User: The target is a YCII-related domain-containing protein from Pseudomonadota.

Target sequence: MKRTFAALVERSSSWEPGKPPQEQSGFDQHAKYMGSLEAEGFIVFAGLMPKSGDVLFIFEAESENEIRQRLSQDPWQKDGHVRLVRVEEIAIRTAALQPTGPGAAPSSR

Starting minibinder: LELREVRSGDATVVIYRGPDRAVTVQVYGAGEARDPAVRLELQRRLRRALRSFRGVSLNNDPYMPKLYIAGARTREDVDRVVEIARRVLAE

The predicted pose of the binder on its target:
């Protein structure tokens, strides 16, 4: 049974100062792994907070442990570029973020 | 989950198809293709070339522009996306 979780990921000790995300070592491997999680329906939302560099995720997963296990396989989690700092199941009150209609991309992810 | 790759020079276009998700397209690569402006230009060219599909949109991520193709669902659709990506990268 899938449940909905919110999570916060922050930059961590191996983040290379002064470099944007695409210049960080392992960026393509990280992005490809995360893109696969989106395609599987595991990540249903990911938003970059440009001021902090934090990323807010919404996951559809069976448990918090599944989220920790799947994110532990992210090359950037393994090497300390980023760290999962909070994960918590949520009850959705409002879901009007996504565009309406068939062209909408992130609404059900 | 289906993942297809199209490579040309330093650029790699990756096409993702999941069971209940729109097909998505990312551009990765080394050297010149690491530049977000180069990746964005490639994605703009891909968007134009993919106009035959319904619901092609490009997100606003400045570092990882991603195309979504709502009208691409089947394996045959992915084959067409791959063919188009090959043409665009060969230009």
């Amino acid at each position: 049974m899938k449940r909905t979780f919110a999570a916060l990921v922050e930059r961590s000790s191996s983040w290379e100062p002064g470099k944007p995300p695409q210049e960080q070592s392992g960026f393509d491997q990280h992005a490809k792994y995360m893109g696969s999680l989106e395609a599987e329906g595991f990540i249903v939302f990911a938003g970059l907070m440009p001021k902090s560099g934090d990323v807010l995720f919404i996951f559809e997963a069976e448990s918090e442990n599944e989220i920790r296990q799947r994110l532990s396989q992210d090359p950037w989690q393994k090497d300390g570029h980023v760290r999962l700092v909070r994960v918590e199941e949520i009850a959705i009150r409002t879901a009007a973020l996504q565009p309406t209609g068939p062209g909408a991309a992130p609404s059900s992810r | 989950l289906e993942l297809r790759e199209v490579r040309s020079g330093d650029a790699t276009v990756v096409i993702y198809r999941g069971p209940d998700r729109a097909v998505t397209v990312q551009v990765y690569g080394a050297g010149e293709a690491r530049d977000p402006a180069v990746r964005l230009e490639l994605q703009r060219r891909l968007r134009r070339a993919l106009r035959s599909f319904r619901g092609v949109s490009l997100n606003n991520d400045p570092y990882m522009p991603k195309l979504y193709i709502a009208g691409a669902r089947t394996r045959e659709d992915v084959d067409r996306v791959v063919e188009i990506a090959r043409r665009v990268l060969a230009e």

All structures and changes in binding here are computed estimates, not measurements.

Is it correct to say that the binder's L58P variant outperforms the starting template?

Model: No, predicted performance is on par. Neither leucine nor proline at this strand 4 position makes steady contact with the target. Binder G29 loses its backbone hydrogen bond to target D28 at no evident cost. The template stays.

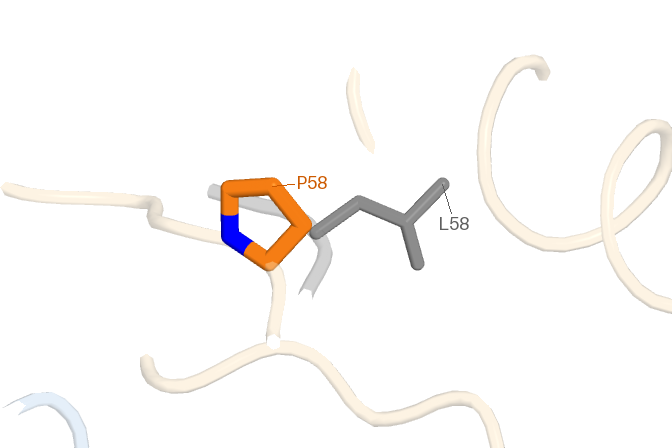
L58P, with the old side chain gray and the new one orange; target residues, blue in close-ups, are too distant to appear. The close-ups each come from a single predicted structure, whose polar contacts are dashed; only those that persist from model to model count as bonds in the text.

User: Does binding rise after Y28N/P36S?

Model: Yes, it is predicted to rise. On strand 3, binder Y28 lies against target D28, A31 and K32, whereas the smaller asparagine meets only D28. In helix 1, serine only grazes target Q22, where proline packed, and binder L1 leaves target A39. Fewer contacts don't explain the gain, and neither substitution can be credited alone. This design becomes the template.

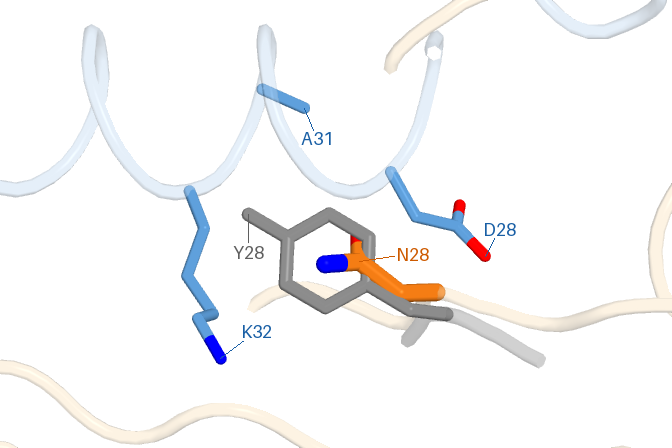
Y28N beside target D28, A31 and K32.

User: Is the Y68E variant a stronger or weaker binder than the template?

Model: Weaker, by prediction. Binder Y68, on strand 5, hydrogen-bonds to target E38 and rests against it and target T100, G101 and P102. Glutamate keeps none of this, probably because it is shorter and shares E38's negative charge.

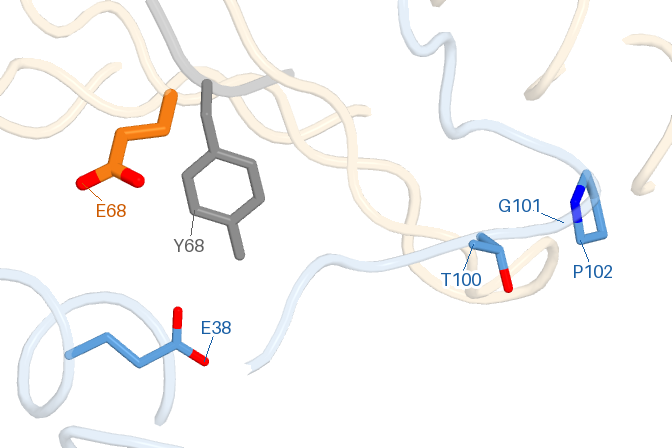
Y68E with target E38, T100, G101 and P102.

User: How does V14Q look for binding?

Model: Very poor; modelled binding deteriorates sharply. Both side chains reach target K32 from strand 2, but the binder shifts. Its L1 and Y16 leave target S36 and its N28 leaves target D28, while its E5 and Y16 gain contacts with target K32 and E38, respectively. The longer, polar glutamine may fit badly where compact valine sits.

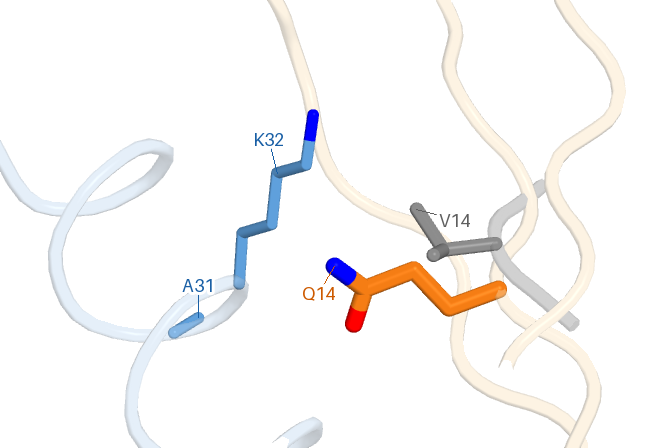
V14Q near target A31 and K32.

User: Is K66I worth pursuing for binding?

Model: No, it is predicted to bind far worse. Binder K66, on strand 5, forms a salt bridge with target E38. With isoleucine the binder cannot be placed reliably, which suggests that the charge pair helps anchor it.

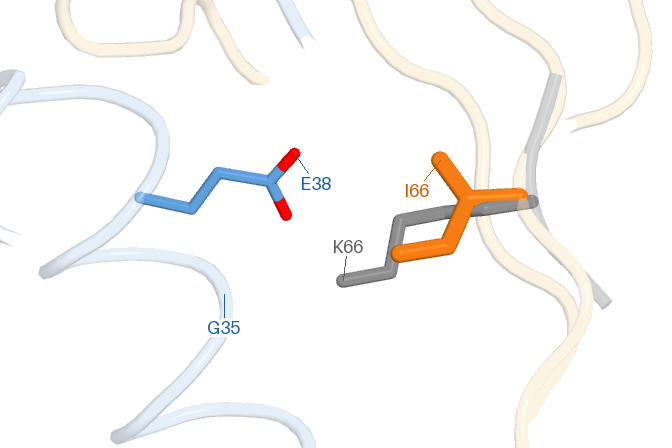
K66I overlaid on the template's pose, with target G35 and E38.

User: Does L1S outperform the template?

Model: No, it is expected to underperform. The binder's N-terminal leucine touches target S36, while serine meets target A39 in a shifted arrangement. Binder L3 picks up target S36, and binder Y16 moves from there to target E38, which binder Y68 releases. Leucine's bulk may help keep the interface aligned.

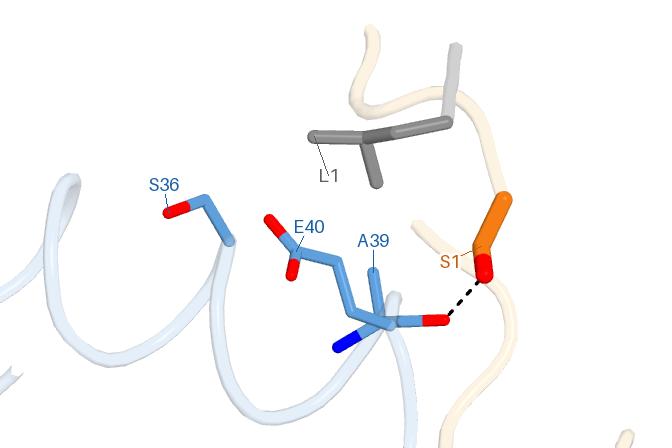
L1S with target S36, A39 and E40.

User: Determine whether binding rises after D61G.

Model: No, computed binding falls steeply, and no convincing bound arrangement emerges. Binder D61 only brushes target L48, so direct contact doesn't explain this. Flexible glycine might loosen the loop carrying binder Y63 and M64.

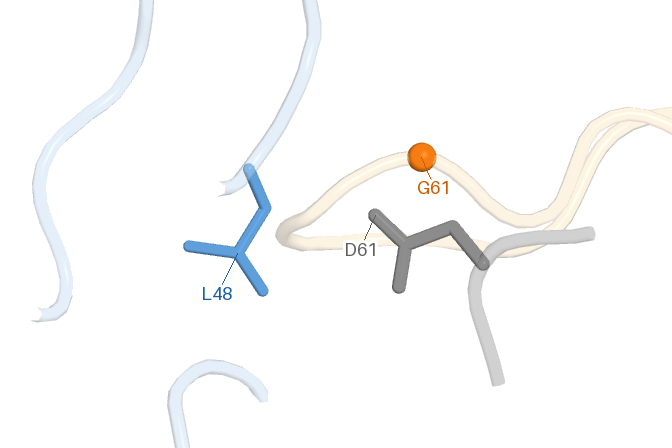
D61G overlaid on the template's pose, near target L48.

User: Is the P19W variant stronger or weaker?

Model: Much weaker in the prediction. Binder P19 sits in a loop, just touching target A39, and with tryptophan the binder's placement becomes uncertain. The loop may need proline's rigidity, or lack room for so large a ring.

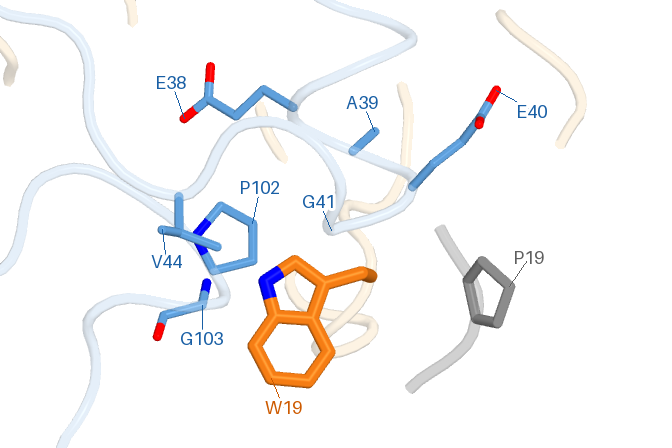
P19W overlaid on the template's pose, with target residues including E38, A39, E40 and G41.

User: How does L58P look on the current template?

Model: Promising: predicted binding improves. Neither residue holds a contact with the target, so contacts offer no explanation. The same substitution is neutral in the starting design, so any effect on the binder's backbone seems to depend on the surrounding sequence. The template now carries Y28N/P36S/L58P.

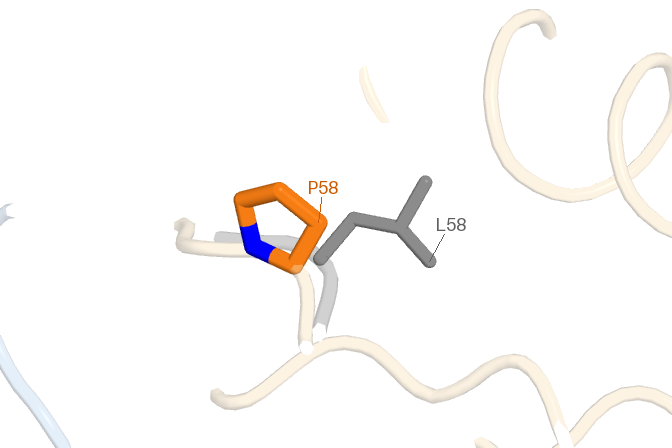
L58P, with no target residue near enough to draw.

User: Is R73P worth pursuing?

Model: No, modelled binding is far worse. Neither residue engages the target steadily from this loop, yet the binder moves. Its R21, N28 and R34 lose contacts with target G41, D28 and Q22, respectively, while its L3 and K66 gain packing against target K32 and E38. Proline may distort the loop and act indirectly.

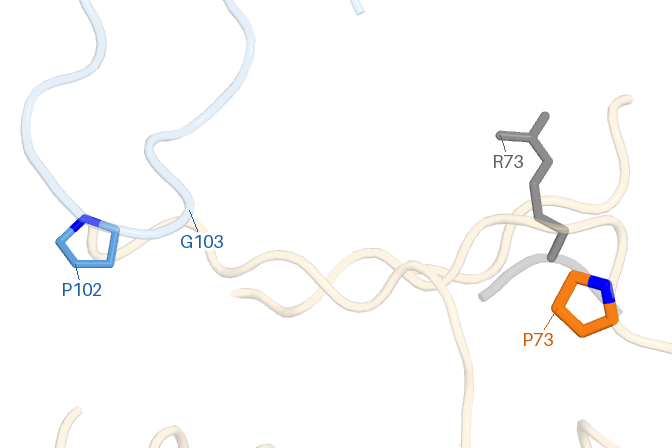
R73P with target P102 and G103.

User: Is it correct that R21G/D61R outperforms the template?

Model: No, it is predicted to underperform badly, with no dependable placement on the target. In the template's loops, R21 leans on target G41 and D61 skims target L48. One substitution removes a side chain and the other reverses a charge; either or both could be responsible.

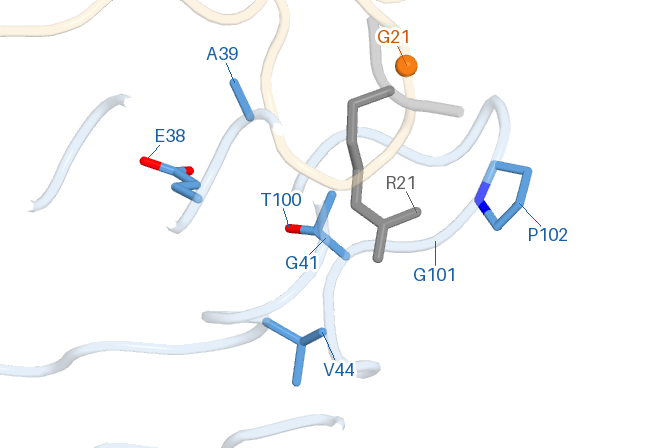
R21G overlaid on the template's pose, with target residues including E38, A39, G41 and V44.

User: Does binding rise after Y16E?

Model: No, predicted binding falls. From strand 2, binder Y16 covers G35, S36 and A39 on a target helix. Glutamate offers only a hydrogen bond to target S36, although binder L1 and L3 gain contacts with target A39 and K32. That patch of small residues probably favors a broad, uncharged partner.

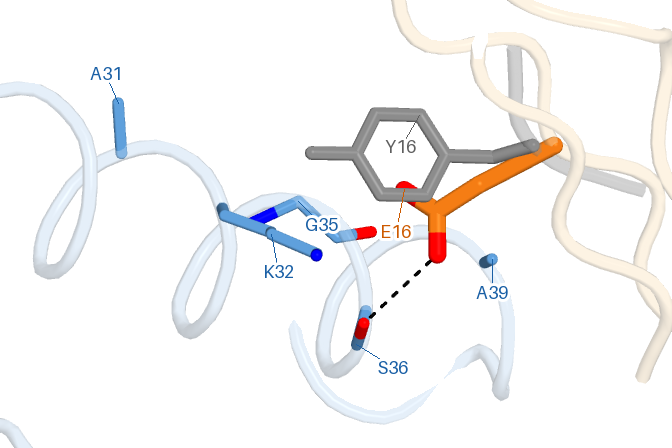
Y16E facing target A31, K32, G35, S36 and A39.

User: Is R21P/G29P stronger or weaker than the template?

Model: Far weaker, as modelled. Binder position 21 lets go of target G41, while position 29, on strand 3, trades a faint touch on target D28 for packing against target F27. The binder shifts: its L1 slides from target S36 to A39, and its N28 and R34 lose contacts with target D28 and Q22. Either proline could strain the backbone.

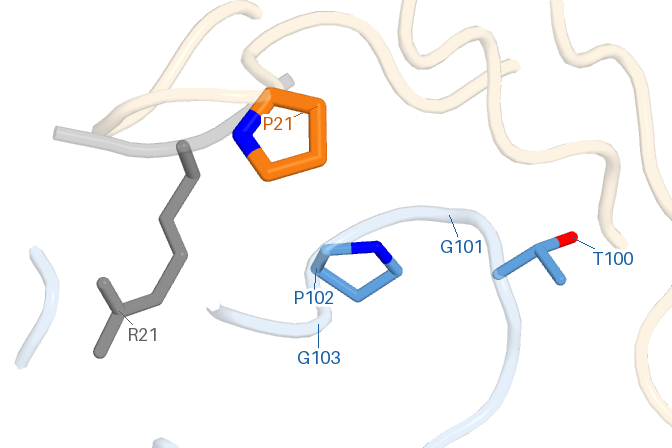
R21P, with the template overlaid on the new pose, near target T100, G101, P102 and G103.

User: How does D20R/N28F look for binding?

Model: Poor; computed binding deteriorates. Phenylalanine extends binder position 28 from target D28 to A31 and K32, and arginine brings loop position 20 just within reach of target A39. However, binder R34, Y63 and M64 lose contacts with target Q22, P20 and A31, respectively. The ring may disturb neighboring packing, though its effect cannot be separated from D20R's.

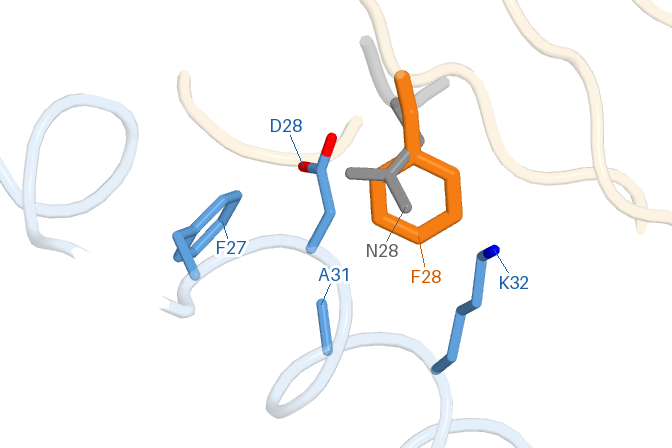
N28F with target F27, D28, A31 and K32.

User: Is Y16M/G29S worth pursuing?

Model: Not for binding, which is predicted to stay about the same. Methionine keeps contact with target G35 but gives up target S36 and A39. Serine hydrogen-bonds to target D28, which glycine hardly reached, and binder N28 swaps its packing there for a hydrogen bond to the backbone. Binder L3 and R21 add contacts with target K32 and E40. Gains and losses may cancel, and the template stays.

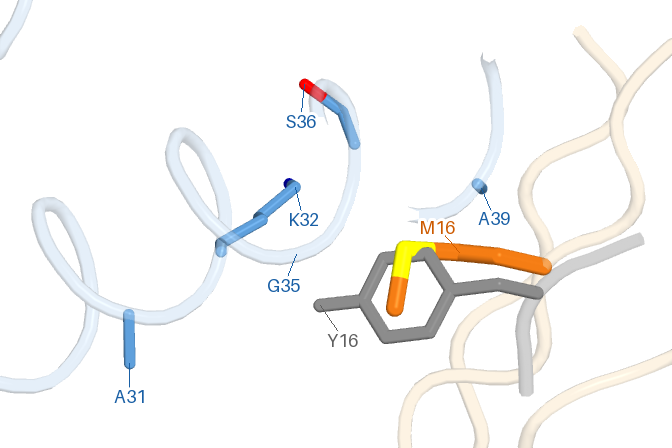
Y16M facing target A31, K32, G35, S36 and A39.

User: Does the binder's S36N/Y68L variant outperform the template?

Model: No, it underperforms in the prediction. Asparagine preserves serine's hydrogen bond to target Q22, but leucine loses tyrosine's hydrogen bond and packing with target E38. Binder R34 also loses its bond to target Q22, while binder L3 gains target K32. Given Y68E, losing tyrosine is the likelier cause, though this design doesn't isolate it.

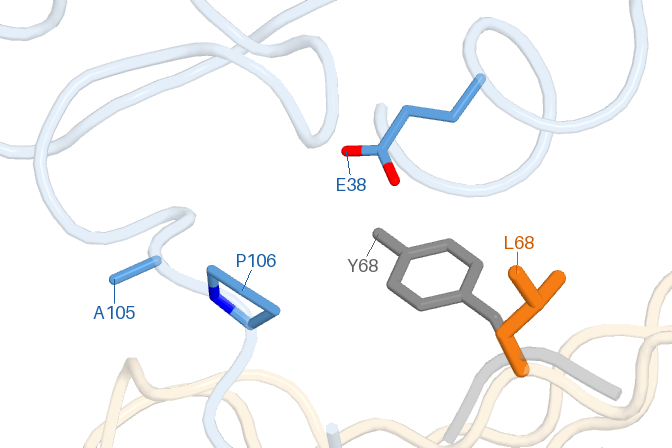
Y68L with target E38, A105 and P106.

User: Determine whether binding rises after Y63G.

Model: No, it is expected to fall sharply. Binder Y63 reaches from a loop to nestle against target P20, P21, Q22 and L48. Glycine merely grazes target Q22 and F27. The binder shifts, losing its R34 bond to target Q22 and its Y68 packing against target E38. The ring probably anchors this largely nonpolar patch.

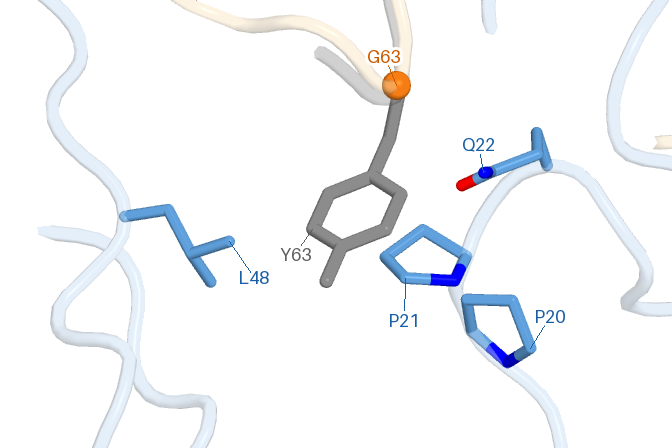
Y63G with target P20, P21, Q22 and L48.

User: Is the N28L variant a stronger or weaker binder?

Model: Stronger, by prediction. Leucine keeps asparagine's contact with target D28 and adds target K32. It plausibly suits the lysine's hydrocarbon stem without the bulk of tyrosine or phenylalanine. N28L joins the template.

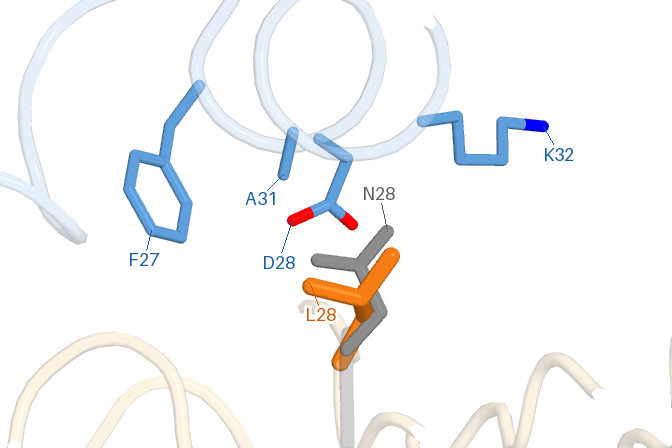
N28L with target F27, D28, A31 and K32.

User: How does the binder's S36V look?

Model: Unremarkable, with modelled binding about unchanged. Serine hydrogen-bonds to target Q22, while valine only brushes it, suggesting that this bond contributes little. The template keeps serine.

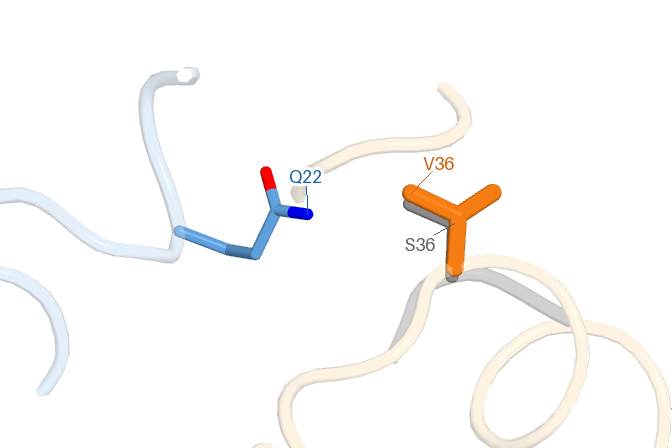
S36V beside target Q22.

User: Which design is best overall, and what does this target want from a binder?

Model: The best carries Y28L/P36S/L58P relative to the start. It is predicted to bind far better, with a confidently modelled interface.

Its sequence: LELREVRSGDATVVIYRGPDRAVTVQVLGAGEARDSAVRLELQRRLRRALRSFRGVSPNNDPYMPKLYIAGARTREDVDRVVEIARRVLAE

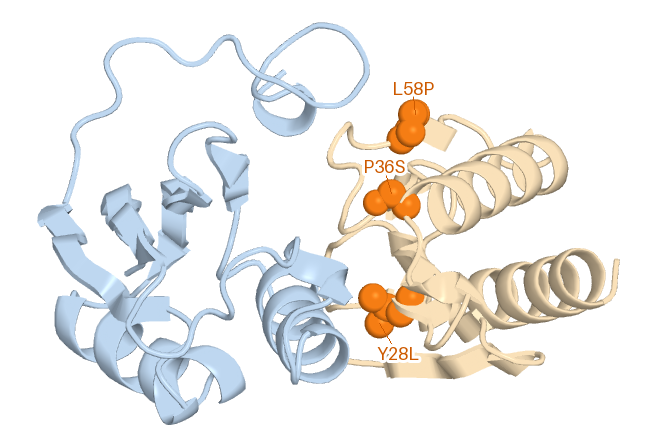
The final complex, with the target pale blue, the binder pale orange and side chains that differ from the start as orange spheres.

The predictions favor a binder that meets target E38 with a positive charge at position 66 and a hydrogen-bonding tyrosine at 68. They favor tyrosine at binder position 63 against target P20, P21 and L48, and a large uncharged residue at 16 over target G35. Near target K32, moderate nonpolar side chains fare best: binder V14 and L28. Binder position 36 appears tolerant, and proline at 58 helps in the Y28N/P36S background.

Binder E5 and R39 form salt bridges with target K32 and D28, and binder M64 lies against target F27 and A31, though no substitution tests these.

The predictions argue against glutamate at binder positions 16 or 68, polar replacements for binder L1 or V14, and stripping away binder K66's charge or Y63's ring. They also favor preserving the binder's loops, where P19W, D61G and R73P are all very costly despite little or no direct contact in the template.